Mutations in a minibinder against a bacterial PIN domain-containing protein

Our target is a PIN domain-containing protein from bacteria.

The target sequence, which may be one domain of the protein, is: MAFVVLFDANVLYPNVLRDLLLRIAQSGFVQAKWTDEILDEVFRNLRKNRPDLDPLKLDRTRSLMNAAVRDCLVTGYEPLVPTLELPDLDDRHVLAAAIKAQARVIVTENLRDFPERILGRWNVEAQSADDFVLDRIELSERVVVGAVRRIVDARRARPTSVAEVLGALERCGLRKSVAALRRCDEAGQE

Our starting minibinder, 66 residues long, is: GIDIKEYKELVNILETSNDLDEIRSAHREAILMYMELDMDDYSTDEEIEMSKEIYEKLKAKAKRLQ

This is the structural model for those sequences.
């Protein structure tokens, strides 16, 4: 029985946070979902803000994200968009995709754009990346600690240690999750 | 750089497993390894190619086992 979550563009944009979320998705405890429209926003912003990055590598990263997570792409939500009301009309595609995918959670930093009064009609909740990751830690500490260690192991450039990965996540807003992970790391020390 | 321990684990799964679910899981792990090395400014061409090869071999094996 899958717990379906939809990732908004703003939680997929930061490199280290994206890596963590993808590894959590691969654990099988959540079914992660996104859309081509969400990825368009991620990679448009990366191209704009990081013109130094190779466009061919960005295209490859996008393709690999879709291959890395089973059944991640939501399609066919567009007819719902005009029926929805949100504070920002440009966020309606995110809610429409979540409804189409039967997602329980939209993971986003723009919580004000997804009021509980509106989302509750479809049994959808909006969560920050911090709250989402913290819930995953509480469900399975092993899965999230393992994901962090694999991020460290995969890198030769910064971040190159658990402490540095946790620092990067904290700068992405994962304050409660990082505090919990630091306690796990200290308790697991010799 | 490539994580040699993770790489050897993926190679071991490729060579010894005929469990479709295990091969598919290893394939998806290999994608994350390749994706990060491909974008990392400090990865060598050799490391990128090693990660690409293992992910492609796991993908092909998953297709054969389906």
């Amino acid at each position: 029985m899958a717990f379906v979550v939809l990732f908004d563009a703003n939680v997929l944009y930061p490199n280290v946070l994206r890596d963590l979320l993808l590894r959590i998705a691969q654990s099988g405890f959540v079914q992660a979902k996104w859309t081509d429209e969400i990825l368009d926003e991620v990679f448009r912003n990366l191209r704009k803000n990081r013109p130094d990055l190779d466009p061919l590598k960005l295209d490859r990263t996008r393709s690999l994200m879709n291959a890395a997570v089973r059944d991640c792409l939501v399609t066919g939500y567009e007819p719902l968009v005009p029926t929805l009301e949100l504070p920002d009309l440009d966020d309606r595609h995110v809610l429409a995709a979540a409804i189409k995918a039967q997602a329980r959670v939209i993971v986003t930093e723009n919580l004000r754009d997804f009021p509980e009064r509106i989302l509750g009609r479809w049994n959808v909740e909006a969560q920050s990346a911090d709250d989402f990751v913290l819930d995953r830690i509480e469900l399975s500490e092993r899965v999230v600690v393992g994901a962090v260690r694999r991020i460290v192991d995969a890198r030769r450039a910064r971040p190159t240690s658990v402490a540095e990965v946790l620092g990067a996540l904290e700068r992405c807003g994962l304050r409660k999750s990082v505090a919990a992970l630091r306690r796990c790391d200290e308790a697991g020390q010799e | 750089g490539i994580d040699i321990k993770e790489y050897k684990e993926l190679v071991n799964i490729l060579e010894t497993s005929n469990d479709l679910d295990e091969i598919r899981s290893a394939h998806r792990e290999a994608i994350l390894m390749y994706m990060e090395l491909d974008m990392d400014d400090y990865s060598t061409d050799e490391e990128i190619e090693m990660s690409k090869e293992i992910y492609e071999k796991l993908k092909a094996k998953a297709k054969r086992l389906q």

Every structure and outcome here comes from comparing computed predictions, and none is measured.

We begin with R28Y, in the binder's second helix. R28 makes a backbone hydrogen bond to the target's Q26, rests against its A68 and sits near the like charge of its R70. The model suggests that R28Y leaves affinity about where it was. The tyrosine keeps the backbone bond, lies against Q26 and A68, and hydrogen-bonds to R70, while the binder's E47 loses a salt bridge to the target's R156. These changes may cancel out, and the starting sequence remains our working design.

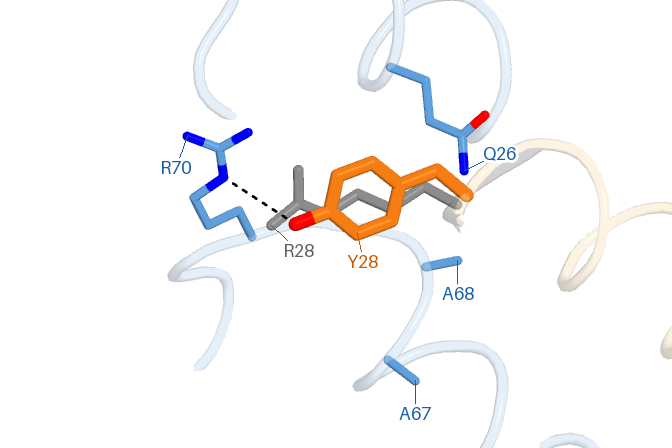
R28Y is shown with the old side chain in gray, the new one in orange, and target residues Q26, A67, A68 and R70 in blue. The close-ups each come from a single predicted structure, whose polar contacts are dashed; the text counts only contacts that most of the models share.

Two turns along the helix comes E36Q. The binder's E36 touches the target's A154 and forms a salt bridge with its R155, but also lies close to its negatively charged D19. When E36Q is applied, contact with the target is predicted to strengthen. The glutamine rests against D19 and hydrogen-bonds to R155, and the binder's L32 picks up the target's A68. Removing the repulsion from D19 seems to be worth more than the salt bridge, and we carry E36Q forward.

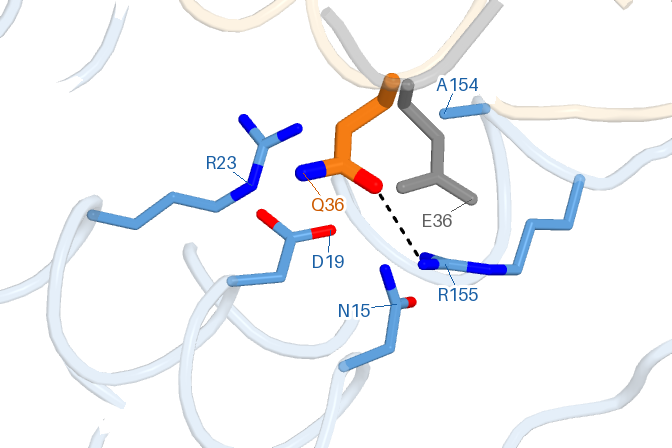
E36Q is shown with target residues N15, D19, R23, A154 and R155.

Now take D38E. The binder's D38 makes a backbone hydrogen bond to the target's K57 and a salt bridge to its R60. Swap in the glutamate and we end up with a weaker predicted binder. The salt bridge survives and E38 touches K57, but the backbone bond goes, and the binder's M39 comes off the target's L53 and K57. The charge is unchanged, so the extra length probably disturbs the fit at this end of the helix. We keep D38.

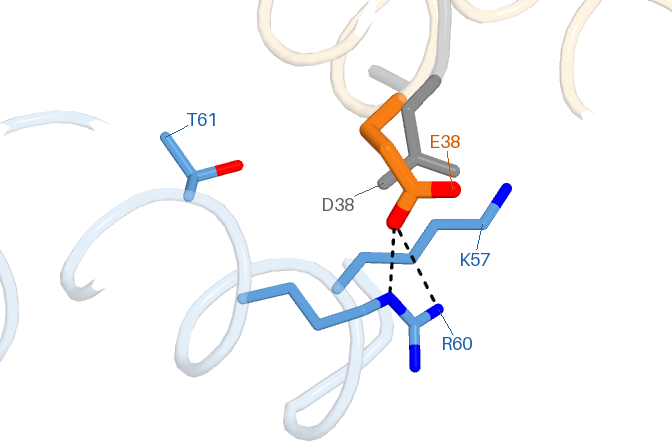
D38E is shown with target residues K57, R60 and T61.

Y42D takes us into a binder loop, where the tyrosine leans on the target's A157. Against the working design, this mutant is computed to be about equivalent. The aspartate forms a salt bridge with the target's R158, and the binder's Y55 reaches the target's L64. Other contacts disappear, including a salt bridge from the binder's E9 to the target's R150. It looks like an even trade, and Y42 stays.

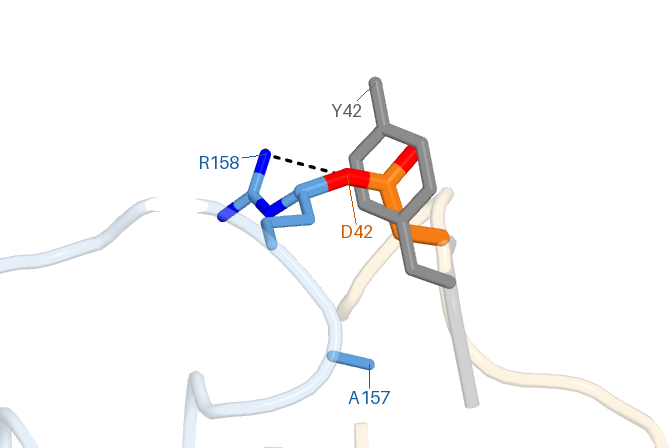
Y42D is shown with target residues A157 and R158.

Back on the second helix, E29R reverses the charge of a binder residue that only grazes the target's Q26. Modelled against the target, this mutant shows a gain in affinity. The arginine's own contacts do not explain that, since it merely sits near a like charge, the target's R150. The effect may be indirect: the binder's D3 gains a salt bridge to R150, although its Q36 loses the hydrogen bond to the target's R155. E29R joins E36Q in the working design.

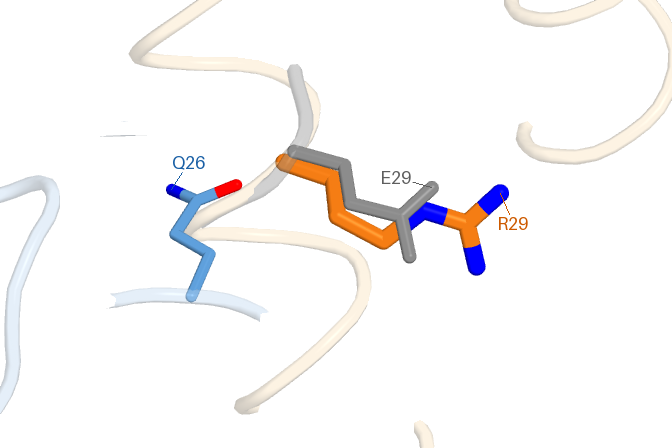
E29R is shown with target residue Q26.

With R29 in place, Q36E puts back the glutamate where the binder's glutamine rests against the target's D19. The model suggests that this leaves affinity lower than before. E36 still touches D19, but now two negative charges sit side by side. We have seen the same preference in both directions, which supports repulsion as the reason, and we keep Q36.

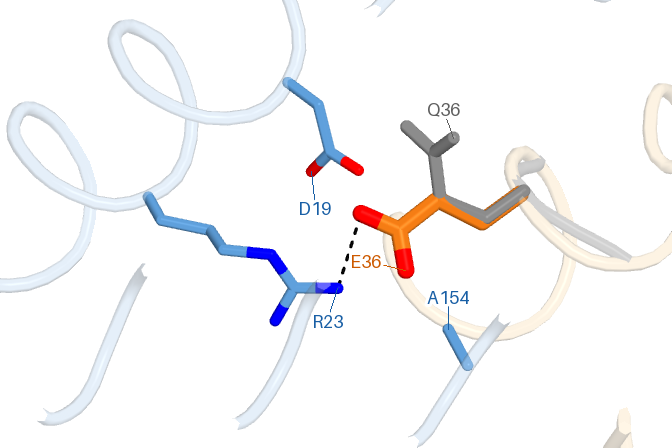
Q36E is shown with target residues D19, R23 and A154.

Next is R28V. In the working design, the binder's R28 makes its backbone bond to the target's Q26 and stretches across the target's A68, V69 and R70. When R28V is applied, contact with the target is expected to weaken sharply. The valine touches Q26 and A68 without the backbone bond, and despite some new packing elsewhere, the binder's D3 and E9 lose their salt bridges to the target's R150. Valine branches right next to the backbone and tends to suit helices poorly, so it may alter how this helix sits. R28 stays.

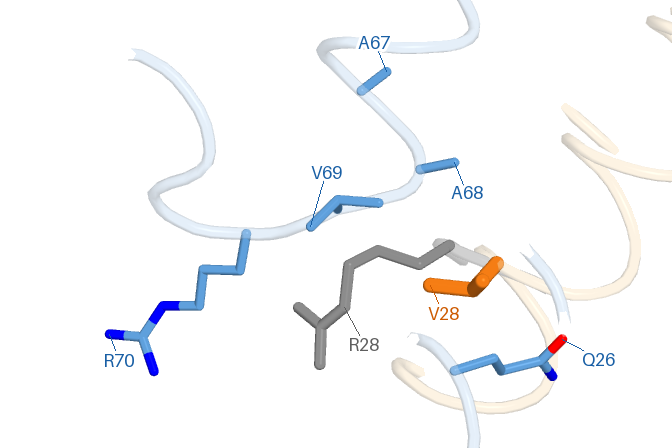
R28V is shown with target residues Q26, A67, A68, V69 and R70.

We return to Y42D, now in a binder that carries R29 and whose Y42 touches both A157 and R158 of the target. Swap in the aspartate and the mutant is predicted to bind much like the working design. This time D42 only rests against A157, with no salt bridge. Two similar results suggest that the aromatic ring contributes little, but replacing it brings no clear benefit, so we leave it.

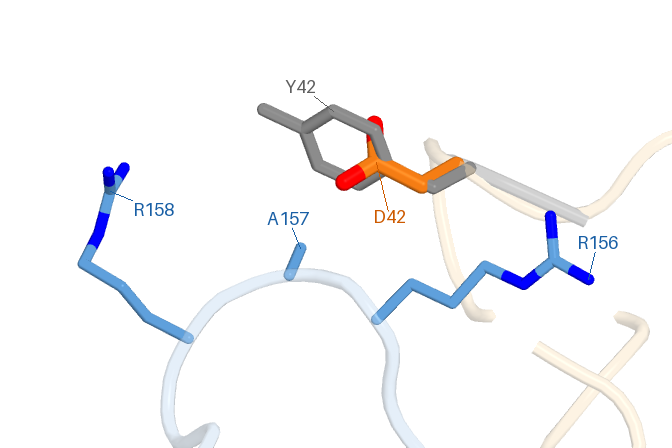
Y42D is shown with target residues R156, A157 and R158.

M35E+D38E changes two binder residues together. M35 nestles among the target's T61, L64 and M65, while D38 holds the target's K57 and R60. Compared with the working design, the predicted binding is far weaker. The model cannot place this mutant reliably, so we have no new contacts to read. Burying a charge in a largely hydrophobic patch is a plausible cause, but D38E was already unfavorable alone, and M35E is not tested separately. We keep neither.

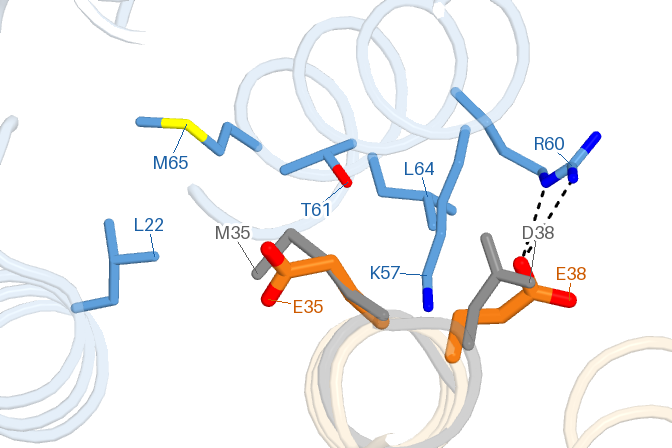
M35E+D38E is shown with target residues L22, K57, R60, T61, L64 and M65.

R28K exchanges one positive side chain for another, where the binder's arginine spans the target's A68, V69 and R70. Modelled against the target, this mutant shows a loss in affinity. The lysine keeps the backbone bond to the target's Q26 but gives up the packing along that stretch, and a few contacts gained elsewhere apparently fail to compensate. So positive charge alone does not seem to be what this position needs, and the arginine remains.

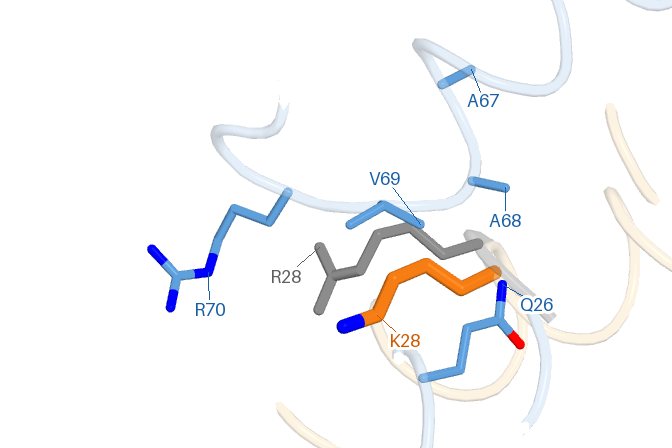
R28K is shown with target residues Q26, A67, A68, V69 and R70.

R28A removes most of that same side chain from beside the target's A68, V69 and R70. The model suggests that affinity stays about where it was. Alanine keeps the backbone bond to the target's Q26 and still touches A68, while the binder's D21 gains a salt bridge and a backbone hydrogen bond to R70. A residue that suits a helix, together with a new partner for R70, may make up for the lost packing. The working design is unchanged.

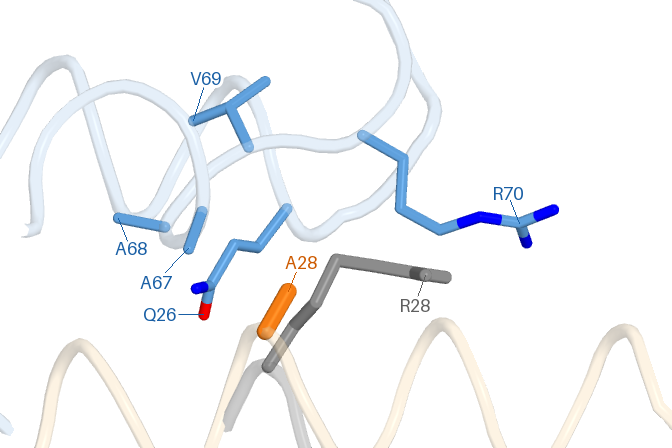
R28A is shown with target residues Q26, A67, A68, V69 and R70.

One turn along, we have L32K. The binder's L32 lies against L22, R23 and Q26 on a target helix. When L32K is applied, contact with the target is predicted to weaken greatly, and no trustworthy bound arrangement emerges. Leucine presumably suits L22 and the nonpolar stems of its neighbors, whereas lysine would bring a charge into that sheltered spot, next to the positive R23. We keep L32.

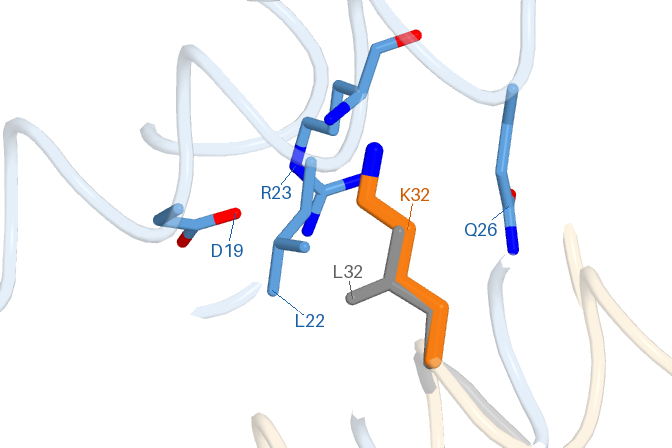
L32K is laid onto the earlier design's pose and shown with target residues D19, L22, R23 and Q26.

Next door is I31W. The binder's I31 sits against the target's L64, A67 and A68. Swap in tryptophan and we end up with a much weaker predicted binder. Its position on the target is uncertain, so the reason has to be inferred from the earlier structure. Two helices meet closely here, and there is probably too little room between them for the large ring. This mutation is dropped.

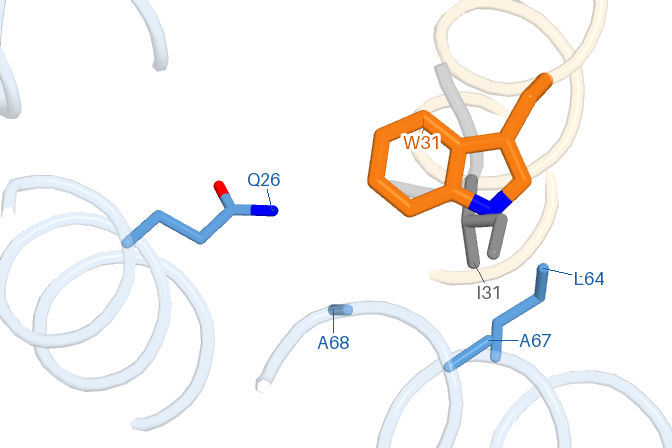
I31W is shown with target residues Q26, L64, A67 and A68.

R28F+M39D alters two well-separated points on the binder's second helix. R28 contacts the target's Q26 and the stretch from A68 to R70, and M39 lies against the target's L53 and K57. Against the working design, the pair is computed to be far weaker, and the model settles on no dependable placement. Since tyrosine was tolerated at position 28 earlier, we might suspect the short, charged aspartate replacing a nonpolar contact. The pair cannot establish that, and neither mutation is kept.

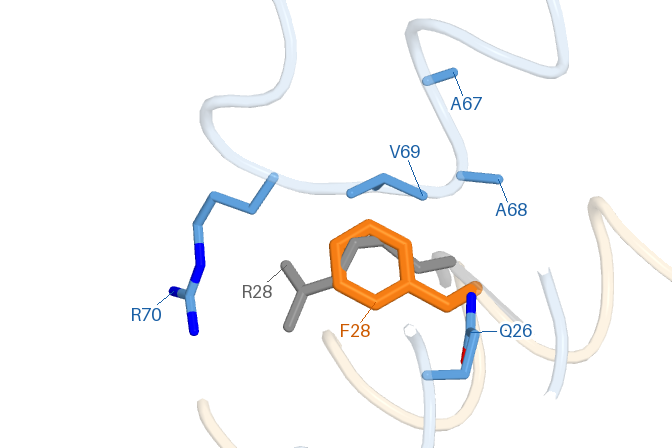
R28F is shown with target residues Q26, A67, A68, V69 and R70.

Now consider I31A, again at the binder isoleucine that touches the target's L64, A67 and A68. Modelled against the target, this mutant shows a gain in affinity. Alanine keeps A67 and A68 and lets go of L64, which the binder's Y55 now touches. The binder's M35 also reaches the target's L22, and its M39 the target's T61. Taken with the tryptophan result, this suggests that a small side chain lets the surrounding surfaces fit together better. I31A enters the working design.

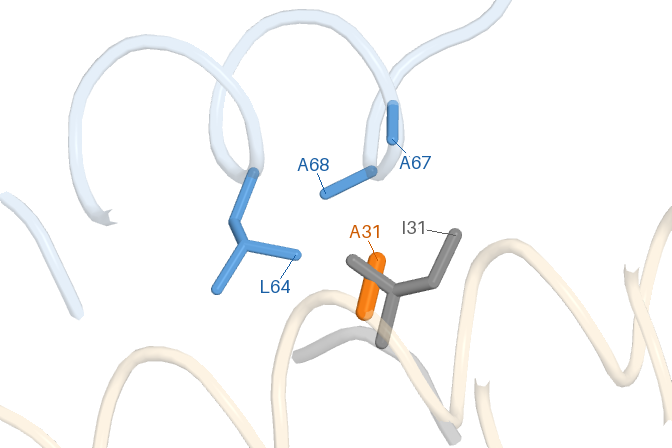
I31A is shown with target residues L64, A67 and A68.

On that background comes I2V+R28V. The binder's I2, in the loop at the start of the chain, makes a backbone hydrogen bond to the target's R156, and R28 still contacts the target's Q26, A68, V69 and R70. The model suggests that the pair leaves affinity far lower than before. V2 has no lasting contact, and the binder's G1 loses its backbone bond to the target's A154. V28 loses V69 but keeps the bond to Q26 this time, so breaking that bond cannot explain both valine results. R28V alone was very costly earlier, which leaves the share of I2V unknown. We take neither.

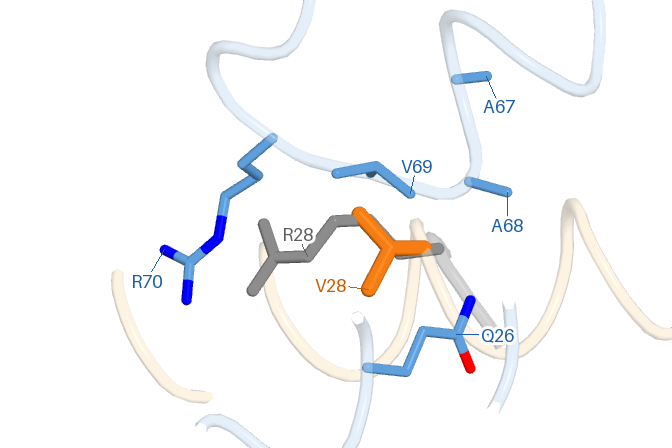
R28V is shown with target residues Q26, A67, A68, V69 and R70.

Q36K+L37A changes two neighbors on the binder. Q36 rests against the target's D19, while L37 has no consistent contact with the target. When both mutations are applied, contact with the target is expected to strengthen. K36 forms a salt bridge with D19 and a hydrogen bond to the target's N15, although it lies near the target's positive R18 and the binder's M39 slips off the target's T61. Pairing with D19 fits the earlier preference for glutamine over glutamate, but we cannot separate the lysine's effect from that of L37A. Both are carried forward.

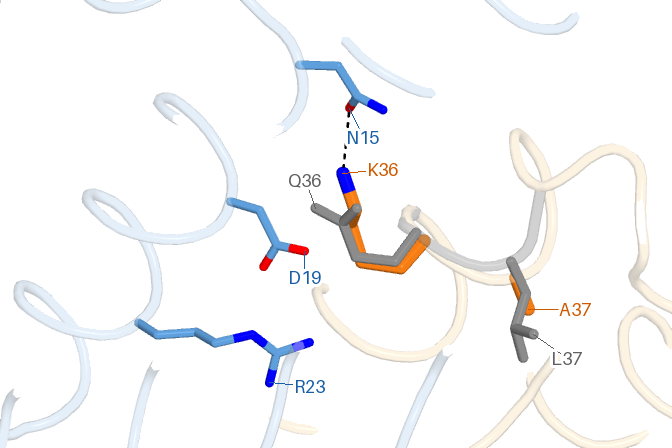
Q36K+L37A is shown with target residues N15, D19 and R23.

That mutant is the best design of the series. It differs from the start by E29R+I31A+E36K+L37A, is predicted to bind far better, and has a confidently modelled interface.

Its sequence is: GIDIKEYKELVNILETSNDLDEIRSAHRRAALMYMKADMDDYSTDEEIEMSKEIYEKLKAKAKRLQ

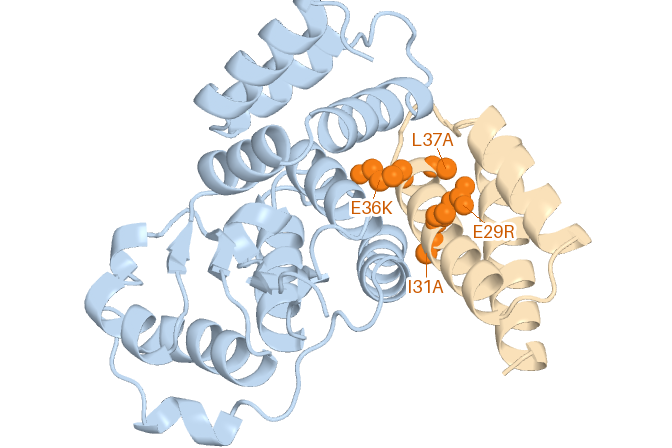
The whole final complex is shown with the target in pale blue, the binder in pale orange, and the side chains that differ from the start as orange spheres.

So what does this target want from a binder? The predictions favor an interface carried by the binder's second helix, with a nonpolar center. That means a small alanine at position 31 facing the target's A67 and A68, leucine at 32 against its L22, R23 and Q26, and methionine at 35 among its L22, T61, L64 and M65. The binder's Y34 and M39 extend this surface, though neither is tested alone.

Around that center, the predictions favor a neutral or positive side chain at binder position 36, facing the target's D19, and aspartate over the longer glutamate at 38, facing its K57 and R60. They also prefer arginine to glutamate at 29, for reasons the contacts leave unclear. Binder position 28 accepts arginine, tyrosine or alanine, and position 42 does about as well with aspartate as with tyrosine.

What the predictions steer us away from on the binder is valine or lysine at 28, a bulky ring at 31, lysine at 32 and a negative charge at 36. Acidic residues at 35 and 39 look risky too, although that evidence comes only from double mutants.